Side-chain replacements in a minibinder against NHR-91

The target was the ligand-binding domain of NHR-91, a nuclear hormone receptor of Caenorhabditis elegans. The site was a largely helical surface, with nonpolar side chains lying among threonines and charged residues. All structures and binding effects described here were inferred by computation, and none was observed experimentally.

Target sequence: SGKKLIKELVEMDCLDRLINLKGLRINPSANCDIAPACKRLTRIGDEIVEQLVEWTKTLPFFDELPVEAHTHLLTQRWAELVLLSAGYYACSVFTPDSPDTTEMIDETDEISFTNPQVNLRLLQNRLSLVLGKEIPLEHVAKEAGPLVTRFTTLLHSFSNLKVSPEAYVCIKAITLLHLSADSTLDRSIIDKVNTLQDHFVKTLQIHLHQPGEDAQTTSLAQILDWLPDLRNASSVLLHSKMFYVPFLLCKNPRRLVFDE

Starting binder, 78 residues: MKFFFFSGEKREFRIKKFMKFLRKMMKKGGATFEDILEYAEEFISEFDDDDDDDKIFLYFQFRPLALIYYLLYRRRRR

Predicted starting complex, target first:
């Protein structure tokens, strides 16, 4: 049933591994003195892709689709999956616009859900730590400013959806299974992908209808109407050279312990 | 926004062409990831009219795609 499918998807999701990439660890004793900065950034990008591919292989429908379908879907949607994962993690760890969160920001250096300039300074600080050298703010603004601004806006709108873990895994599957109108896949494969996506949409709708959780403040239509914003933000991410920025911004400084 | 539309159309054509070559390489088999990257560099050089920044940008666009293809085709879940 849909409840069994959701439970399986929640259990198999490896959000922590995607957020806590080895190359993005802020531990000063880590790999800061091993590789040149440009090769280190390239490896971080590779880790993101590796984690997304491993996640795809854990999906219960993985064996139902041929390799050409999986490659088509993931090559089209991987940037959306990066943004969605980072956004969900931030919403699950941090509290937007909370007075208590404001006090912790002064000590812990946390992402802002509303202020891109705070996030740009946060990115500057964390990128400098990862690379082991001081990066000027104006350089970071030139290279990542548009991405930081768009991600901050996306994060704010996503936080208003108040997505549960069950809804999140459904939205992730719906996102992966979204085919463009001009897809070149065989018709039988297109039909299978669309059928799978419809199943997750129905499963999400059933989950949102349940009382007693915050699901009643958010409708299926609101979530589906947000997906184009995610897609538009992914274009900004793809145009940048810094695919890791959402993860670096969303890391929890109080949980940057290596053994977690 | 005008920049994104113009650049996006040119980028999509180059990406689709690169992915066709990737598919052929993966079906043939035997290619290492380094072999694919060498091909990507040769493919980018065919667009020599672009600045060095444009070539670097294209390389960062192609690398995630190449890795997705390589990892999914090479080691399917068994």
């Amino acid at each position: 049933s849909g409840k069994k499918l959701i439970k399986e998807l929640v259990e198999m999701d490896c959000l922590d591994r995607l957020i806590n990439l080895k190359g993005l660890r802020i531990n000063p004793s880590a790999n800061c003195d091993i590789a040149p900065a440009c090769k280190r950034l390239t490896r971080i990008g590779d880790e993101i892709v590796e984690q997304l591919v491993e996640w795809t292989k854990t999906l219960p429908f993985f064996d139902e689709l041929p390799v050409e379908a999986h490659t088509h879907l993931l090559t089209q949607r991987w940037a959306e999956l990066v943004l969605l994962s980072a956004g969900y993690y931030a919403c699950s760890v941090f509290t937007p616009d909370s007075p208590d969160t404001t006090e912790m920001i002064d000590e812990t250096d946390e992402i802002s859900f509303t202020n891109p300039q705070v996030n740009l300074r946060l990115l500057q600080n964390r990128l400098s730590l990862v690379l082991g050298k001081e990066i000027p703010l104006e350089h970071v603004a030139k290279e990542a400013g548009p991405l930081v601004t768009r991600f901050t806006t996306l994060l704010h709108s996503f936080s208003n959806l108040k997505v549960s873990p069950e809804a999140y895994v459904c939205i992730k599957a719906i996102t992966l299974l979204h085919l463009s109108a001009d897809s070149t896949l065989d018709r039988s494969i297109i039909d299978k992908v669309n059928t799978l996506q419809d199943h997750f949409v129905k499963t999400l709708q059933i989950h949102l209808h349940q009382p007693g959780e915050d699901a009643q403040t958010t409708s299926l239509a609101q979530i589906l109407d947000w997906l184009p914003d995610l897609r538009n933000a992914s274009s900004v991410l793809l145009h940048s050279k810094m695919f890791y920025v959402p993860f670096l911004l969303c890391k929890n400084p109080r949980r940057l312990v290596f053994d977690e | 926004m005008k920049f994104f539309f113009f650049s996006g159309e040119k980028r999509e054509f180059r990406i689709k062409k690169f992915m066709k070559f990737l598919r052929k390489m993966m079906k043939k088999g035997g290619a290492t990831f380094e072999d694919i990257l060498e091909y990507a560099e040769e493919f980018i050089s065919e667009f020599d009219d672009d600045d060095d920044d444009d070539k670097i940008f294209l390389y960062f666009q192609f690398r995630p795609l190449a890795l997705i293809y390589y990892l999914l085709y090479r080691r399917r879940r068994r």

The binder initially engaged the site mainly through its third helix. A script chose the replacements, and each trial was built on and compared with the reference, the best design up to that point.

Trial 1 changed F to L at position 6 and R to E at position 75, and predicted binding was improved. On the third helix, R75 had only grazed target K57, whereas E75 formed a salt bridge with it and also lay against target F62. Exchanging like charges for opposite ones probably helped, although loop residue L6, which now brushed target H239, may have contributed. This design became the reference.

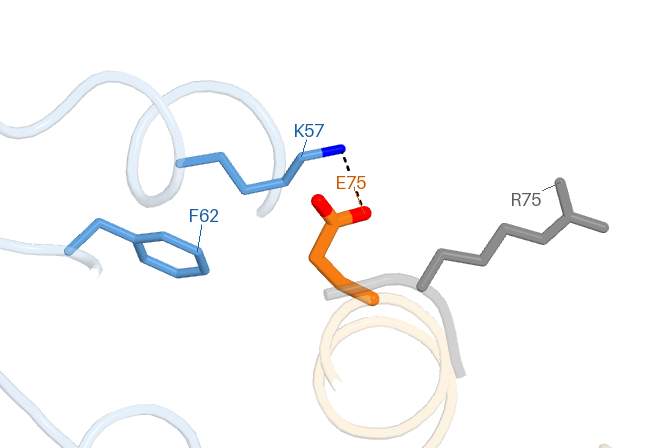
R to E at position 75 beside target K57 and F62, with the old side chain gray, the new one orange and target residues blue. These views use one predicted model apiece and draw its polar contacts as dashes; the text follows the consensus of the predictions, so the two can differ.

Trial 2, K to R at position 2 and I to L at position 68, greatly reduced predicted binding. In the third helix, I68 had rested against target V49, L74, T75 and W78; leucine, branching farther from the backbone, kept all but W78. Loop residue R2 gained only a marginal contact with target E143. The reference was retained.

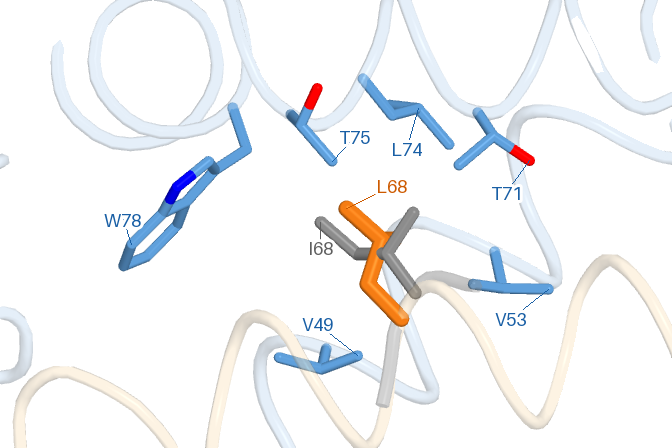
I to L at position 68, among target V49, L74, T75 and W78.

In trial 3, I to V at position 68 and Y to E at position 69 left predicted binding essentially unchanged, and neither was kept. Valine also missed target W78, so that loss alone seemed insufficient to explain trial 2. E69 gave up tyrosine's contact with target T75 but hydrogen-bonded to target T71. New contacts elsewhere, including a salt bridge from binder K16 to target D182, may have offset the losses.

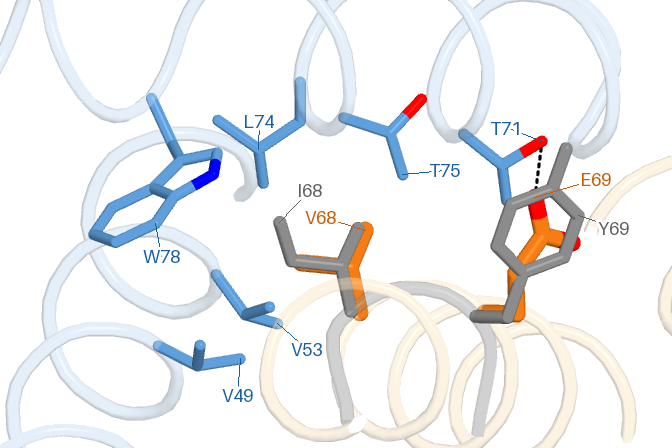
I to V at position 68 and Y to E at position 69, near target T71, T75 and W78.

Trial 4 combined E to D at position 12 with Y to F at position 73; predicted binding was reduced and the pair discarded. Position 12, in the first helix, had no stable target contact either way, and F73 met target V67 and T71 as tyrosine had. The missing hydroxyl may have mattered, but the contacts did not show why.

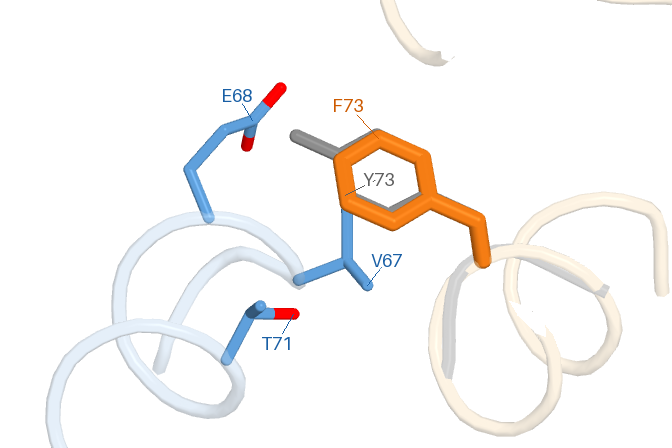
Y to F at position 73, near target V67, E68 and T71.

With E to N at position 12 and I to L at position 68, trial 5 reduced predicted binding and was not adopted. N12 stayed off the target, while L68 again lacked target W78. The binder shifted, and its P64 also lost W78. Two setbacks with leucine, against none with valine, suggested a preference for branching next to the backbone.

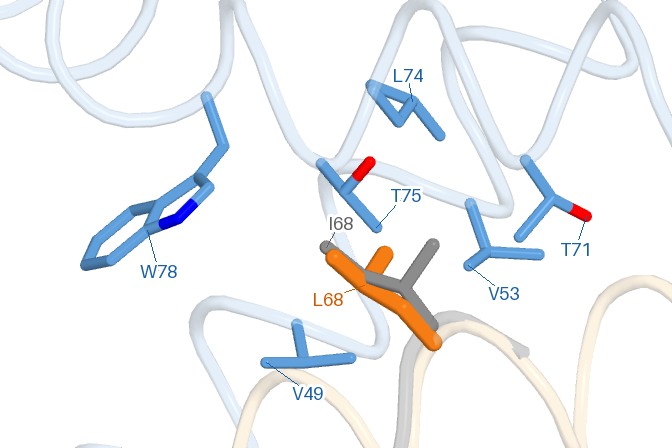
I to L at position 68, with target V53, L74 and W78 among its surroundings.

Trial 6 introduced F to W at position 5 and Y to H at position 73, which reduced predicted binding. Loop residue 5 traded target V236 for H239. The smaller H73 kept target V67 and hydrogen-bonded to T71, but binder Y69 and E75 lost packing, perhaps reflecting a looser helix end. The reference stood.

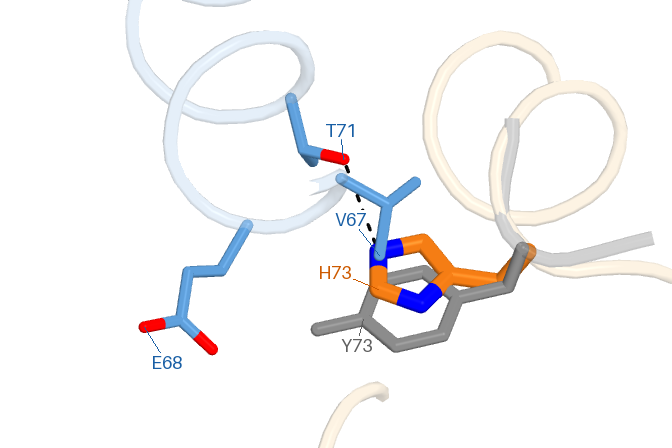
Y to H at position 73, beside target V67, E68 and T71.

After F to Y at position 4 and F to R at position 5 in trial 7, predicted binding was improved. F4 had touched target P146, V236, H239 and S240, and F5 had touched V236, yet neither new residue held a stable contact. These losses did not explain the gain, though binder F3 now lay against target P146. Both replacements entered the reference.

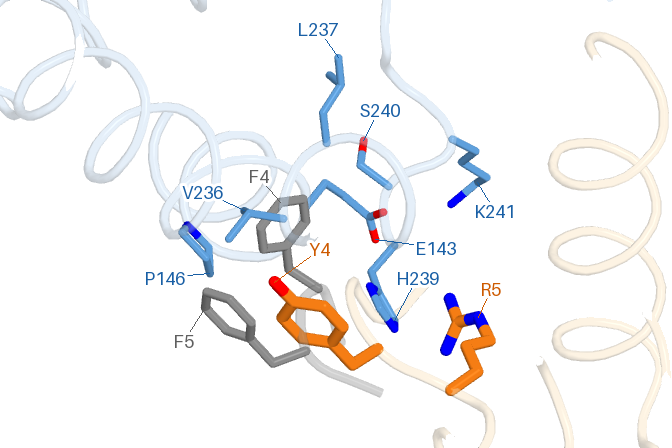
F to Y at position 4 and F to R at position 5, near target P146, V236 and H239.

Trial 8 made Y to H at position 4 and I to Y at position 68, and predicted binding was sharply reduced. Position 4 remained free of contacts. Y68 left target T75 and W78 for V49, L52 and V53, the binder moved, and its Q61 lost a hydrogen bond to the backbone of target L238. The ring was probably too bulky for isoleucine's place. Neither change was kept.

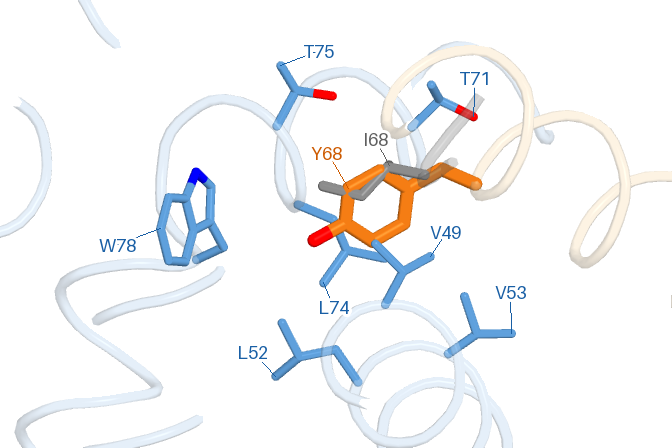
I to Y at position 68, amid target V49, L52, V53 and W78.

Predicted binding was reduced by R to M at position 11 and L to W at position 65 in trial 9, leaving the reference in place. Methionine lost the first-helix contact that R11 had made with target H239. W65 reached only target T75, as leucine had, while binder P64 parted from target F243, possibly because of the added bulk next door.

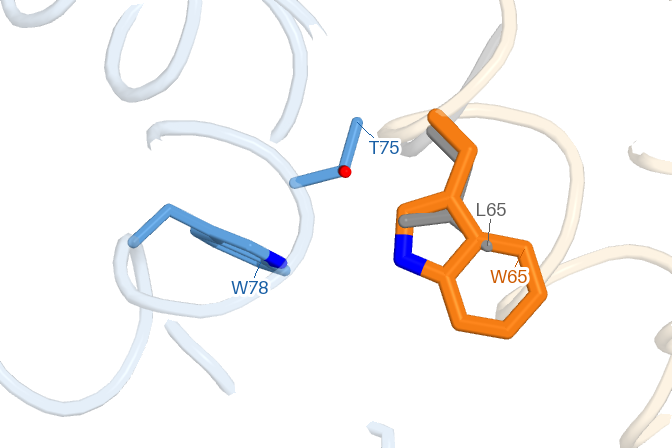
L to W at position 65, beside target T75 and W78.

Trial 10 paired F to Y at position 3 with Y to R at position 73, greatly reducing predicted binding. Y3 lost phenylalanine's contact with target P146, and R73 abandoned target V67 and T71 for E68. Either loss of aromatic packing could have contributed, and the design was dropped.

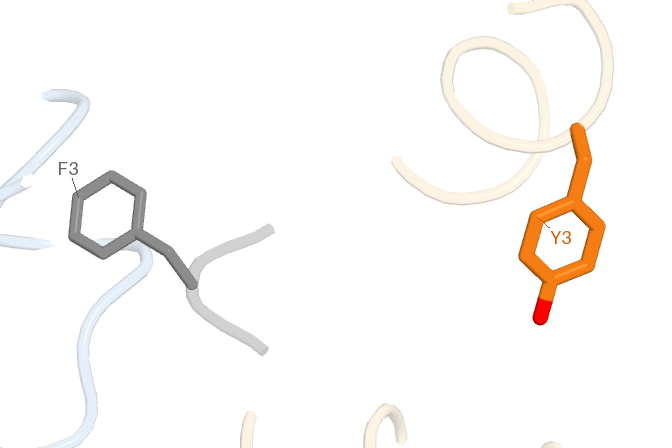
F to Y at position 3, with the old binder laid onto the new pose and no target residue near enough to draw.

In trial 11, F to Q at position 3 and F to I at position 60 left predicted binding about the same and were not retained. I60 preserved the third-helix contact with target K241, so a ring appeared unnecessary there. Q3 lost target P146 without evident cost, pointing to R73 as the likelier liability in trial 10.

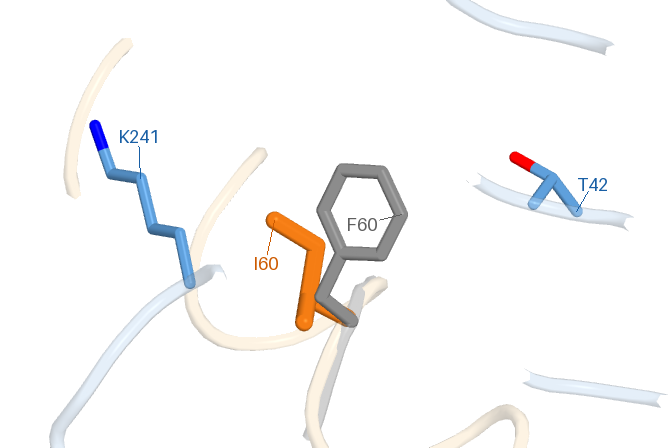
F to I at position 60, near target T42 and K241.

Trial 12, R to K at position 11 and R to P at position 63, severely reduced predicted binding and was set aside. No reliable binding arrangement emerged, so new contacts could not be assigned. R11 had touched target H239, and R63 had met target T42 and formed a salt bridge with D46. Proline, uncharged and disruptive within helices, was the more plausible cause.

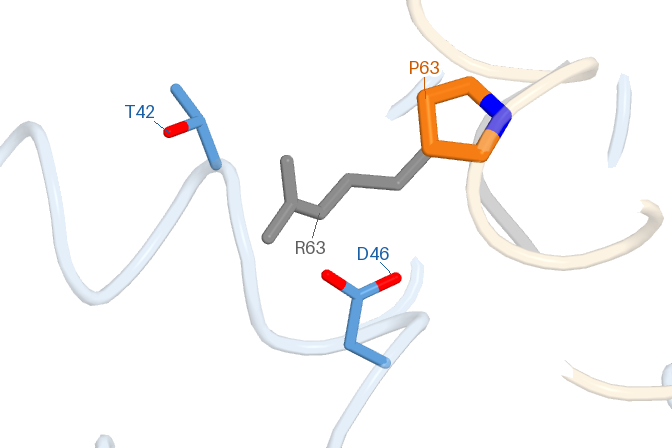
R to P at position 63, beside target T42 and D46.

Trial 13 changed L to Q at position 71 and R to H at position 76, with predicted binding largely unchanged. Q71 only skimmed target E50 and V53, against which leucine had packed, while H76 kept target V67. Binder L67 and L72 gained target E50 and F62 respectively, perhaps compensating. The reference remained.

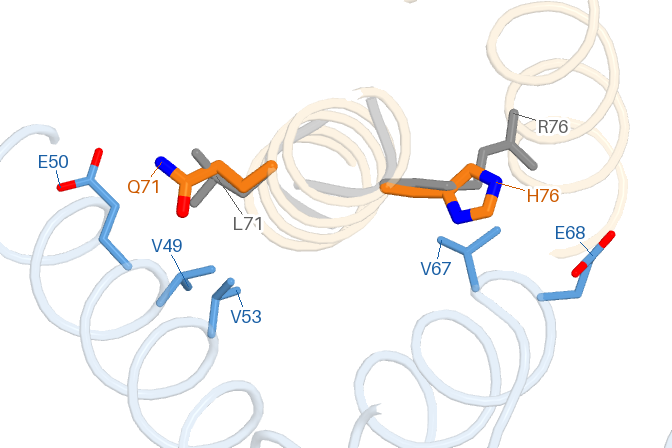
L to Q at position 71 and R to H at position 76, near target E50, V53 and V67.

M to G at position 1 and Y to R at position 69, in trial 14, strongly reduced predicted binding and were discarded. Position 1 had no stable contact in either form. R69 kept target T71 but lost T75, as did binder M19. Since glutamate had been tolerated despite losing T75, arginine's length or positive charge may have been unsuitable.

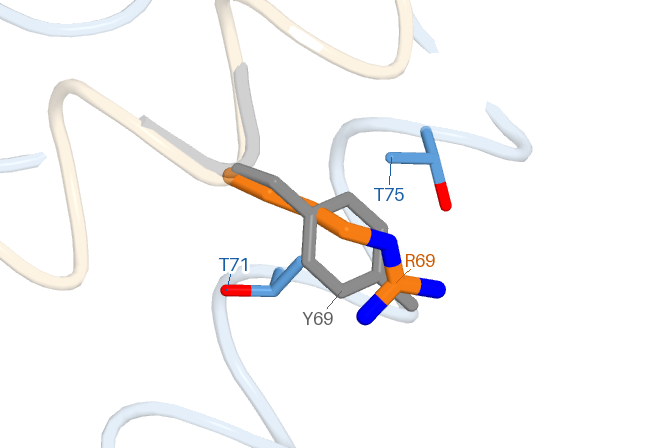
Y to R at position 69, beside target T71 and T75.

Trial 15 brought G to E at position 8 and R to F at position 76, and predicted binding was improved. In the first helix, E8 hydrogen-bonded to target H239, where glycine had made no contact. F76 extended arginine's contact with target V67 to F62 and H70, a patch plausibly suited to an aromatic ring. The two contributions could not be separated, and both were kept.

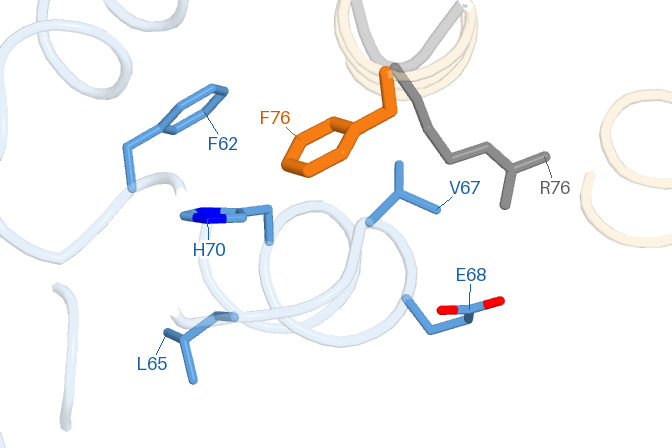
R to F at position 76, near target F62, V67 and H70.

This was the best design overall, carrying L6, E75, Y4, R5, E8 and F76. Its interface was modelled with confidence, and its predicted binding was greatly improved over the start.

Final binder: MKFYRLSEEKREFRIKKFMKFLRKMMKKGGATFEDILEYAEEFISEFDDDDDDDKIFLYFQFRPLALIYYLLYREFRR

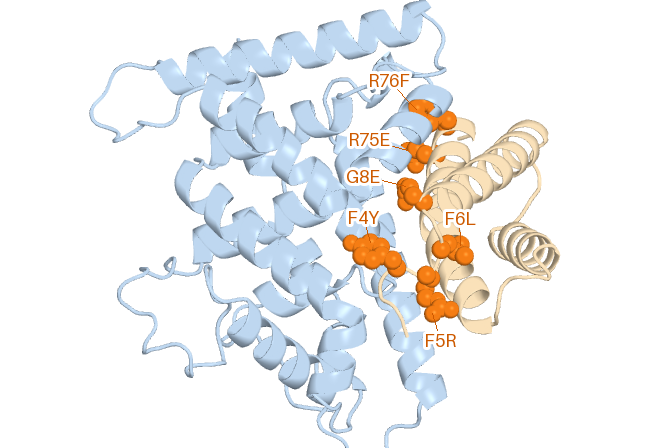
The final complex, with the target pale blue, the binder pale orange and side chains differing from the start as orange spheres.

Although paired replacements left individual effects uncertain, the predictions favored a third helix with a compact, β-branched side chain at position 68 against target L74, T75 and W78, supported by binder P64, L65, L67 and L72. They favored complementary charges, with binder R63 facing target D46 and binder E75 facing target K57, and hydrogen bonds from binder Q61 and E8 to the target's L238 backbone and H239. Tyrosine at binder position 73 and phenylalanine at 76 suited the surface around target V67, whereas positions 3, 60 and 71 appeared more tolerant. The binder replacements to avoid, on these predictions, were leucine or tyrosine at 68, proline at 63, tryptophan at 65, arginine at 69, and phenylalanine, histidine or arginine at 73.